# An antibody Fv against ribosomal silencing factor RsfS

The starting design is an antibody Fv whose loops sit against a largely helical patch of RsfS, a ribosomal silencing factor from Gammaproteobacteria. All structures and binding outcomes here are computed, and none comes from an assay.

Target: MDASKQTDTIIEILEENKASDITKIDVQHLTSTVDFMVIANGTSTRHIKALSEIVLRESKKIKITSIGIEGEDGSDWILIDFQDFLVHLMIPRIREFYNIEKLWQFNSMENKKISE

Starting design: VH: QVQLVESGGGVVRPGRSLRLSCAASGFTISSYQMNWVRQAPGKGLEWVAYIISSPSYKYYRDSVKGRFTISRDDSKNTLYLQMNSLRTEDTAVYYCARIGTGVNDFGEAYIGMDVWGLGTTVTVSS VL: DIVMTQSPLSLSVTPGEPASISCRSSQSLLGPNGITYLDWYLQKPGHSPQLLIYLVSERLSGVPDRFSGSGSGTEYTLKISRVEAEDVGVYYCMQRSPNASTFGQGTKLEIK

Modelled complex:
């Protein structure tokens, strides 16, 4: 199963477990470290913790193995490293504050300032 | 031209209220995280509050929580700081500042406070 | 809150000579995504602060290349390779976070 299909499977798990605003970003041409990023909201630190546990459990059943996890217990931002893709689980305020989608995308809609 | 202009500062007694305004031109404030930063006379910079692009997300330094309210009026392109129950330690120049974004080789980069106003002075004295 | 500690607090530099300003955080500023939200500002006498460096080492457009930033974890440095008279002012490091942003106490740079 390639990284794109693995990522889609993880997105389905997240959807089934009430994660919201799920975004998949193709970063293959922007970095050599990963192919995809998934970013999803949970409603609370408890919910994103539960989401992370569910994702790790269900992904193991289908032989999608994580190599690392950051920001566990009590965190408002959890990162799961599946080697070929990353899964970010965030509280909405934290996601909006960091706005990490924009770091990996060209041609942001409203912000035209150029650092050249 | 991108610009921020603060107003509404003044001299008040402790326990009173002031409302600061920050008028933006050249950009739409609802598209950016906006901040208030203050500087007491002869002292360094101190972050006060932010409001992010969603109007429901606000955060405050602990010393002003419950007394200050950050808000914005999108129709007037103006940021506000309502300051209630003012204390002498709130005496400062108050700046509004925008968190900018830009584009690098890999996409949009988060720049930091790239636009600042000129500041408005608040003096709280008995 | 994350405490940001600058050193030195005051610096007197001969024009054309290098300067170095340190900033230490009370905890790592490395985010789960590997990004560090650490900025440097200059406040020239009588002026509002201005952004110089963002994300540890990125120069804002228009900032001279004699300014550079570096560091990781809890230790960060702003360097000026050749100080000029226009560089006089107070330099601040700042960490950005959703639960409170904090500035260092400032480093005053003067020409001697």
């Amino acid at each position: 199963m390639d990284a794109s299909k693995q990522t889609d499977t993880i997105i389905e798990i997240l959807e089934e477990n009430k994660a919201s605003d799920i975004t998949k970003i193709d970063v293959q041409h922007l970095t050599s470290t990963v192919d995809f990023m998934v970013i999803a909201n949970g409603t609370s630190t408890r919910h994103i913790k539960a989401l992370s546990e569910i994702v790790l459990r269900e992904s193991k059943k289908i032989k999608i193995t994580s190599i690392g996890i950051e920001g566990e217990d009590g965190s408002d931002w959890i990162l799961i490293d599946f080697q070929d893709f990353l899964v970010h689980l965030m509280i909405p305020r934290i996601r909006e504050f960091y706005n990490i989608e924009k770091l990996w995308q060209f041609n942001s809609m409203e912000n035209k300032k150029i650092s050249e | 031209q991108v610009q921020l202009v603060e107003s509404g500062g003044g001299v008040v007694r402790p326990g009173r209220s002031l409302r600061l305004s920050c008028a933006a031109s050249g950009f739409t404030i609802s598209s950016y995280q906006m901040n208030w930063v203050r500087q007491a006379p002869g002292k360094g910079l101190e972050w006060v509050a932010y409001i992010i692009s969603s109007p429901s997300y606000k955060y405050y330094r602990d010393s002003v929580k419950g007394r200050f309210t950050i808000s914005r009026d999108d129709s007037k392109n103006t940021l506000y700081l309502q300051m209630n129950s003012l204390r002498t330690e709130d005496t400062a120049v108050y700046y509004c500042a925008r968190i900018g974004t830009g584009v690098n080789d890999f996409g949009e980069a988060y720049i930091g406070m790239d636009v600042w106003g000129l500041g408005t002075t608040v003096t709280v004295s008995s | 809150d994350i405490v940001m500690t600058q050193s030195p607090l005051s610096l007197s530099v001969t024009p054309g000579e290098p300067a170095s300003i340190s900033c230490r955080s009370s905890q790592s500023l490395l985010g789960p995504n590997g990004i560090t939200y650490l900025d440097w500002y200059l406040q020239k006498p009588g002026h509002s602060p201005q952004l110089l460096i963002y994300l540890v080492s990125e120069r804002l457009s228009g900032v001279p290349d004699r300014f550079s930033g570096s560091g990781s974890g809890t230790e960060y440095t702003l360097k000026i390779s050749r100080v000029e008279a226009e560089d006089v002012g107070v330099y601040y490091c700042m960490q950005r976070s959703p639960n409170a942003s904090t500035f260092g106490q400032g480093t005053k740079l003067e020409i001697k």

Residues are numbered sequentially along each chain, not by an antibody scheme. Heavy-chain Q33 and the CDR-H2 loop meet target P92, R93, E96 and F97, while CDR-H3 reaches target Y98 and K102. CDR-L1 lies against target W77 and Y98, and CDR-L3 against target R93, I94, F97 and Y98. Each mutant is built on, and compared with, the best design so far, called the baseline.

## Heavy-chain I52L + light-chain I35L

Heavy-chain I52 rests against target E96 and F97, and light-chain I35 grazes target L103. Introducing leucine at both positions is predicted to raise binding, and this mutant becomes the baseline.

Heavy-chain L52 keeps the old contacts and adds target R93, while heavy-chain S53 and S54 gain hydrogen bonds to target E96. Light-chain L35 still only grazes target L103. Leucine's different branching may let CDR-H2 settle closer to the helix, but neither mutation is tested alone.

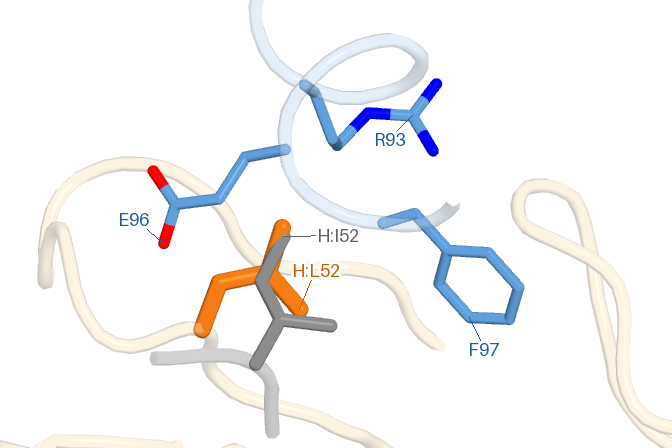
Heavy-chain I52L, with the old side chain in gray, the new one in orange, and target R93, E96 and F97 in blue. Only one of the repeated predictions is pictured each time, with dashes for its possible hydrogen bonds; the discussion ignores those that don't recur across predictions.

## Heavy-chain Y57V

Heavy-chain Y57, in CDR-H2, lies across target P92, R93 and E96. Predicted affinity following Y57V turns out lower, so the tyrosine stays.

Valine reaches only target R93, and the Fv shifts. Heavy-chain L52 loses that arginine, and heavy-chain S53 and S54 lose their backbone hydrogen bonds to target E96. The broad ring probably supports the whole loop in a way that a short branched side chain cannot.

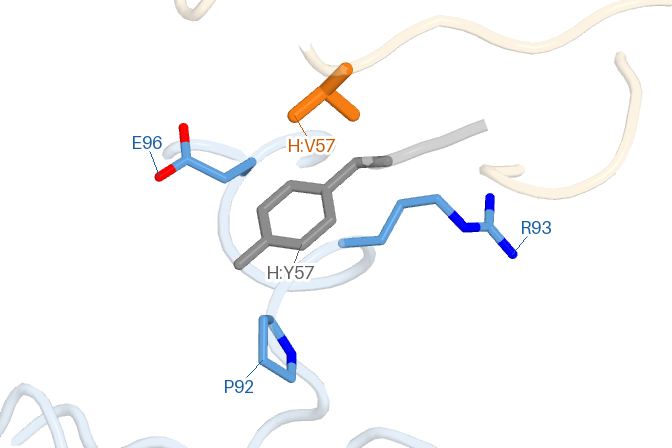
Heavy-chain Y57V beside target P92, R93 and E96.

## Heavy-chain G102Y

Heavy-chain G102, in CDR-H3, has no lasting contact with the target. If it became tyrosine, modelled binding would stay about the same, so the baseline stands.

The ring brushes target I114, and heavy-chain L52 loses contact with target R93. There seems to be room for bulk here, but little surface to bury it against.

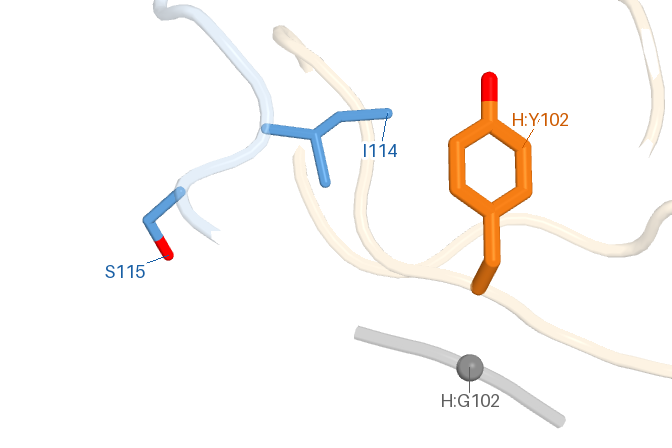
Heavy-chain G102Y with target I114 and S115.

## Heavy-chain E108D

In the baseline, heavy-chain E108 of CDR-H3 lightly touches target K102, L103 and F106. Set against that baseline, the E108D mutant is judged about equal in predicted binding and is not kept.

Aspartate makes the same faint contacts. With the charge preserved and the fit loose, a shorter side chain apparently matters little.

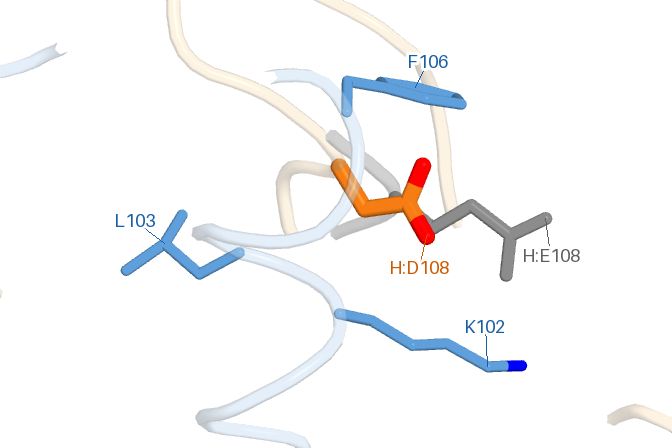
Heavy-chain E108D with target K102, L103 and F106.

## Heavy-chain Y50V + light-chain P98M

Heavy-chain Y50, in CDR-H2, hydrogen-bonds to target R93 and leans on F97. Light-chain P98, in CDR-L3, makes a backbone hydrogen bond to the same arginine and nestles against target I94, F97 and Y98. Introducing Y50V + P98M is predicted to lower binding sharply, and the pair is dropped.

The mutant has no reliable modelled placement, so its contacts cannot be described. Disturbing the hold on target R93 and F97 from both chains is a plausible cause, though the loss cannot be divided between the mutations.

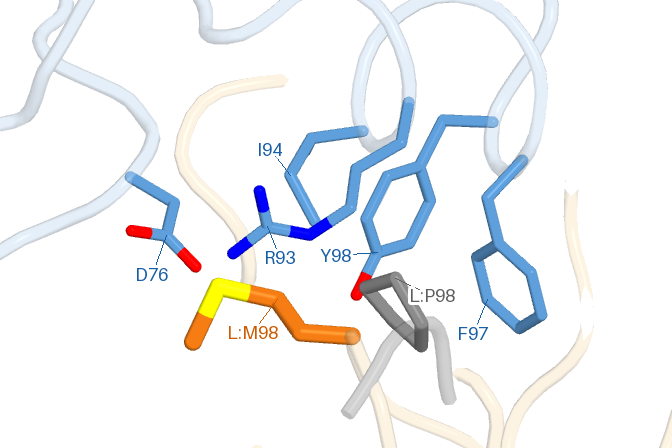
Light-chain P98M with target D76, R93, I94, F97 and Y98.

## Light-chain Y37G

Light-chain Y37, in CDR-L1, sits against target Y98. Computed affinity following Y37G turns out essentially unchanged, and the baseline is retained.

Glycine makes no lasting contact. The lost ring may be dispensable because light-chain P98 and heavy-chain Y110 also cover target Y98. A visible contact need not be an important one.

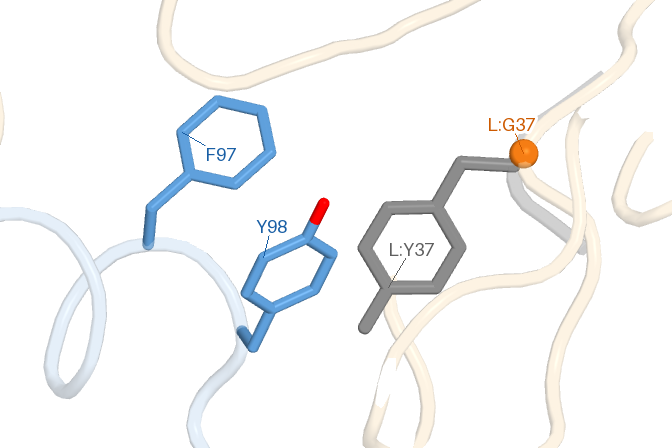
Light-chain Y37G with target F97 and Y98.

## Heavy-chain D105I + E108Y

In CDR-H3, heavy-chain D105 grazes target E110, and heavy-chain E108 grazes target K102, L103 and F106. If D105I + E108Y were made, binding would be expected to stay much as it is. Neither mutation is carried forward.

Heavy-chain Y108 fits more closely against target K102 and F106, but heavy-chain I105 finds no steady partner and heavy-chain L52 loses target R93. These changes may cancel, or each may be too small to matter.

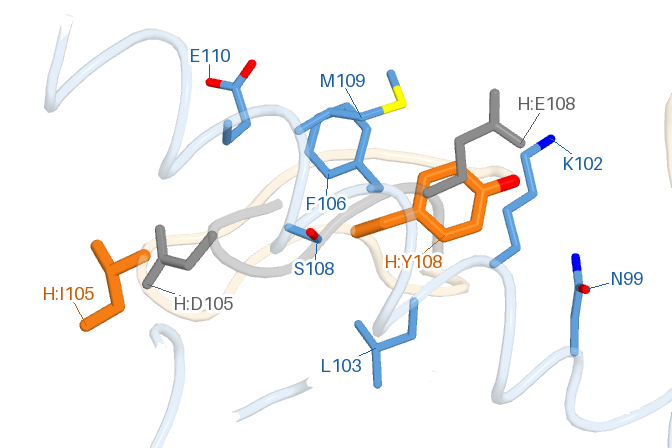
Heavy-chain D105I + E108Y with target residues including K102, L103, F106 and E110.

## Light-chain P98D

Light-chain P98, with its backbone bond to target R93 and its ring against I94, F97 and Y98, now changes alone to aspartate. Compared with the baseline, the mutant is judged worse in predicted binding, so proline remains.

Aspartate only skims target F97 and Y98, and both the hydrogen bond and the contact with I94 disappear. A carboxylate is costly to bury against such nonpolar surfaces, and proline's rigidity may also be what positions the backbone for bonding.

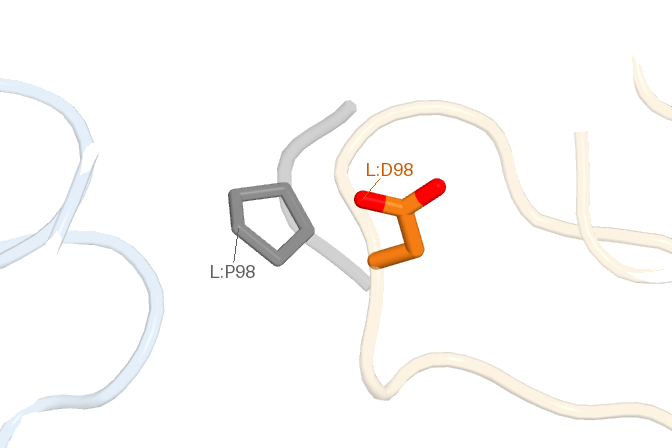
Light-chain P98D, with the old binder laid onto the new pose and no target residue near enough to be drawn.

## Light-chain G31K

Light-chain G31, in CDR-L1, makes no steady contact with the target. Introducing G31K is predicted to raise binding greatly, and this mutant becomes the baseline.

Lysine lies against target W77 and Y98. The Fv shifts, and heavy-chain L52 gives up target R93. Aromatic rings can accommodate both lysine's hydrocarbon stem and, through cation–π attraction, its charged tip. Either could contribute to the gain.

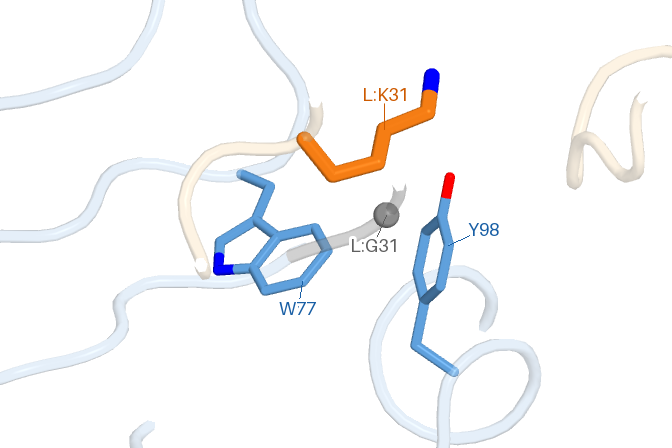
Light-chain G31K with target W77 and Y98.

## Heavy-chain D105Y

In this baseline, heavy-chain D105 has no stable target partner. Predicted affinity following D105Y turns out about the same, and aspartate is kept.

Tyrosine just reaches target N107 and K112. Together with the earlier isoleucine, this suggests a tolerant position at the rim of the interface.

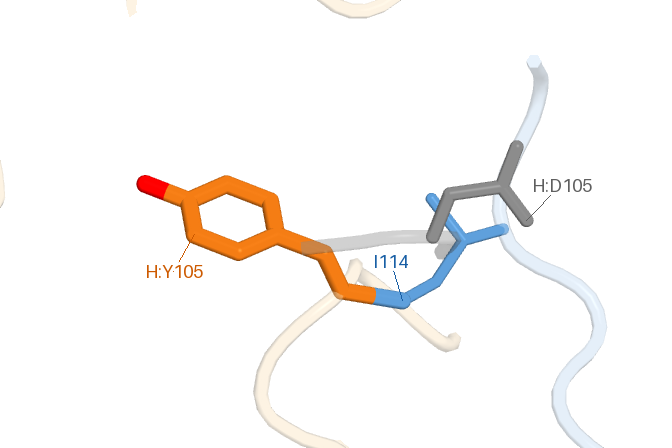
Heavy-chain D105Y with target I114.

## Heavy-chain N104Y

The neighbouring CDR-H3 residue, heavy-chain N104, also lacks a lasting contact. If it became tyrosine, modelled binding would improve, so N104Y joins the baseline.

The ring settles on target L103. Heavy-chain G107 and E108 gain backbone-to-backbone hydrogen bonds with target L103 and K102, respectively, and heavy-chain E108 also bonds to target Q105. Covering the leucine probably steadies the loop enough for these bonds to form.

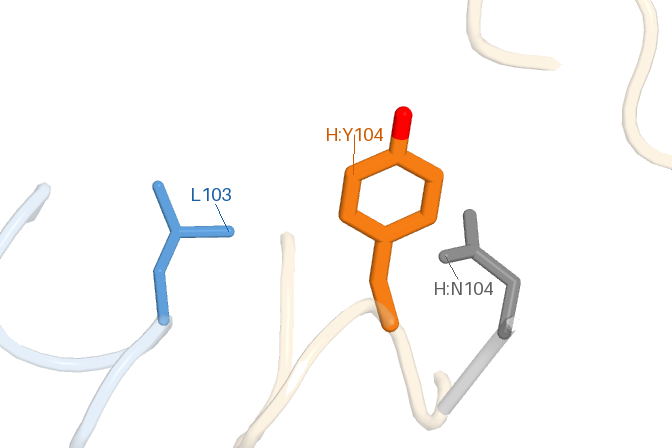
Heavy-chain N104Y with target L103.

## Heavy-chain Y104I

Heavy-chain Y104, resting on target L103, is next exchanged for isoleucine. Weighed against the baseline, the mutant is judged equivalent in computed binding, and tyrosine stays.

Isoleucine also covers target L103, although heavy-chain E108 loses its bond to target Q105. The useful feature therefore seems to be nonpolar bulk, whether aromatic or aliphatic.

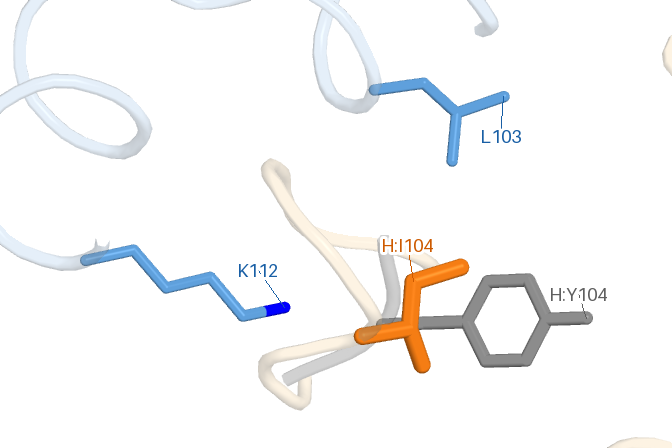
Heavy-chain Y104I with target L103 and K112.

## Heavy-chain Y59K

Heavy-chain Y59, in CDR-H2, lies along target R93. Introducing Y59K is predicted to leave binding intact, and the baseline does not change.

Lysine keeps that contact while bringing a positive charge close to the arginine. Hydrogen bonds from heavy-chain E108 to target Q105 and from light-chain N99 to target D76 are lost, as is the contact of light-chain P32 with target L79. The contacts do not explain why this is tolerated.

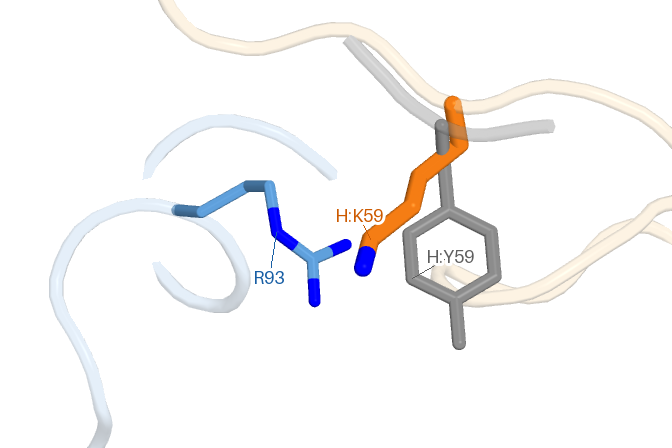
Heavy-chain Y59K with target R93.

## Light-chain P32L + P98V

Light-chain P32, in CDR-L1, rests on target W77 and L79, while light-chain P98 holds target R93, I94, F97 and Y98. Predicted affinity following P32L + P98V turns out far lower, so both prolines remain.

Light-chain L32 spreads over target E70, W77, I78 and L79, and light-chain S97 gains a backbone hydrogen bond to target Y98. However, light-chain V98 loses target R93 and I94 and scarcely reaches F97 and Y98. Heavy-chain E108 loses its salt bridge with target K102 and its bond to Q105, and light-chain N99 loses its bond to target D76.

Losing light-chain P98 is a likely contributor, since every mutant that replaces it is predicted to bind less well. P32L is never tested alone and may share the cost.

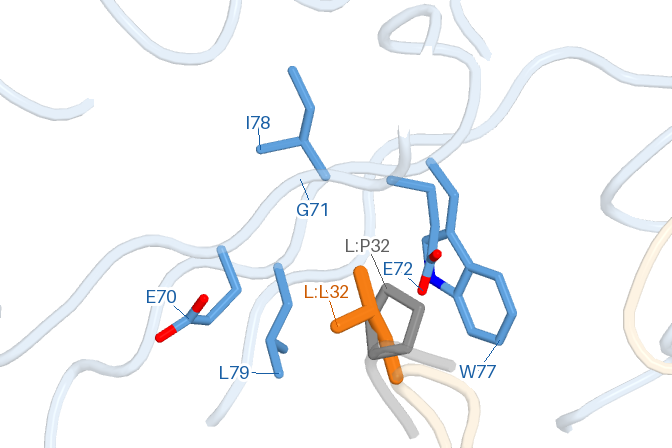
Light-chain P32L with target residues including E70, W77, I78 and L79.

## The resulting design

The best design overall carries heavy-chain I52L + N104Y and light-chain G31K + I35L. Its predicted binding is far better than that of the starting design, and its interface is modelled with confidence.

Final design: VH: QVQLVESGGGVVRPGRSLRLSCAASGFTISSYQMNWVRQAPGKGLEWVAYILSSPSYKYYRDSVKGRFTISRDDSKNTLYLQMNSLRTEDTAVYYCARIGTGVYDFGEAYIGMDVWGLGTTVTVSS VL: DIVMTQSPLSLSVTPGEPASISCRSSQSLLKPNGLTYLDWYLQKPGHSPQLLIYLVSERLSGVPDRFSGSGSGTEYTLKISRVEAEDVGVYYCMQRSPNASTFGQGTKLEIK

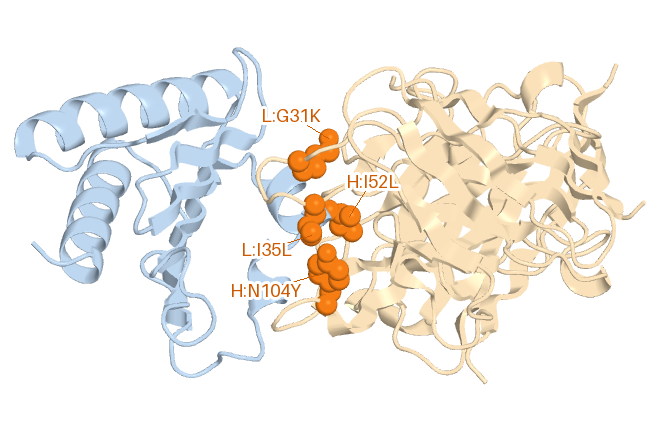
The whole final complex, with the target in pale blue, the binder in pale orange, and side chains that differ from the start as orange spheres.

## What RsfS wants from a binder

Along target P92 to Y98, the predictions favor proline at light-chain 98 and a broad ring at heavy-chain 57. Heavy-chain Y50 and L52 also engage this helix and are sensible to keep, although the evidence for each comes from a double mutant.

Beyond that core, they favor lysine at light-chain 31, against target W77 and Y98, and a bulky, largely nonpolar side chain at heavy-chain 104, against target L103. Heavy-chain 59, 102, 105 and 108 and light-chain 37 accept the substitutions tried without clear gain or loss.

The predictions argue against shrinking heavy-chain Y57 or replacing light-chain P98, and they offer no reward for added bulk that merely brushes the target.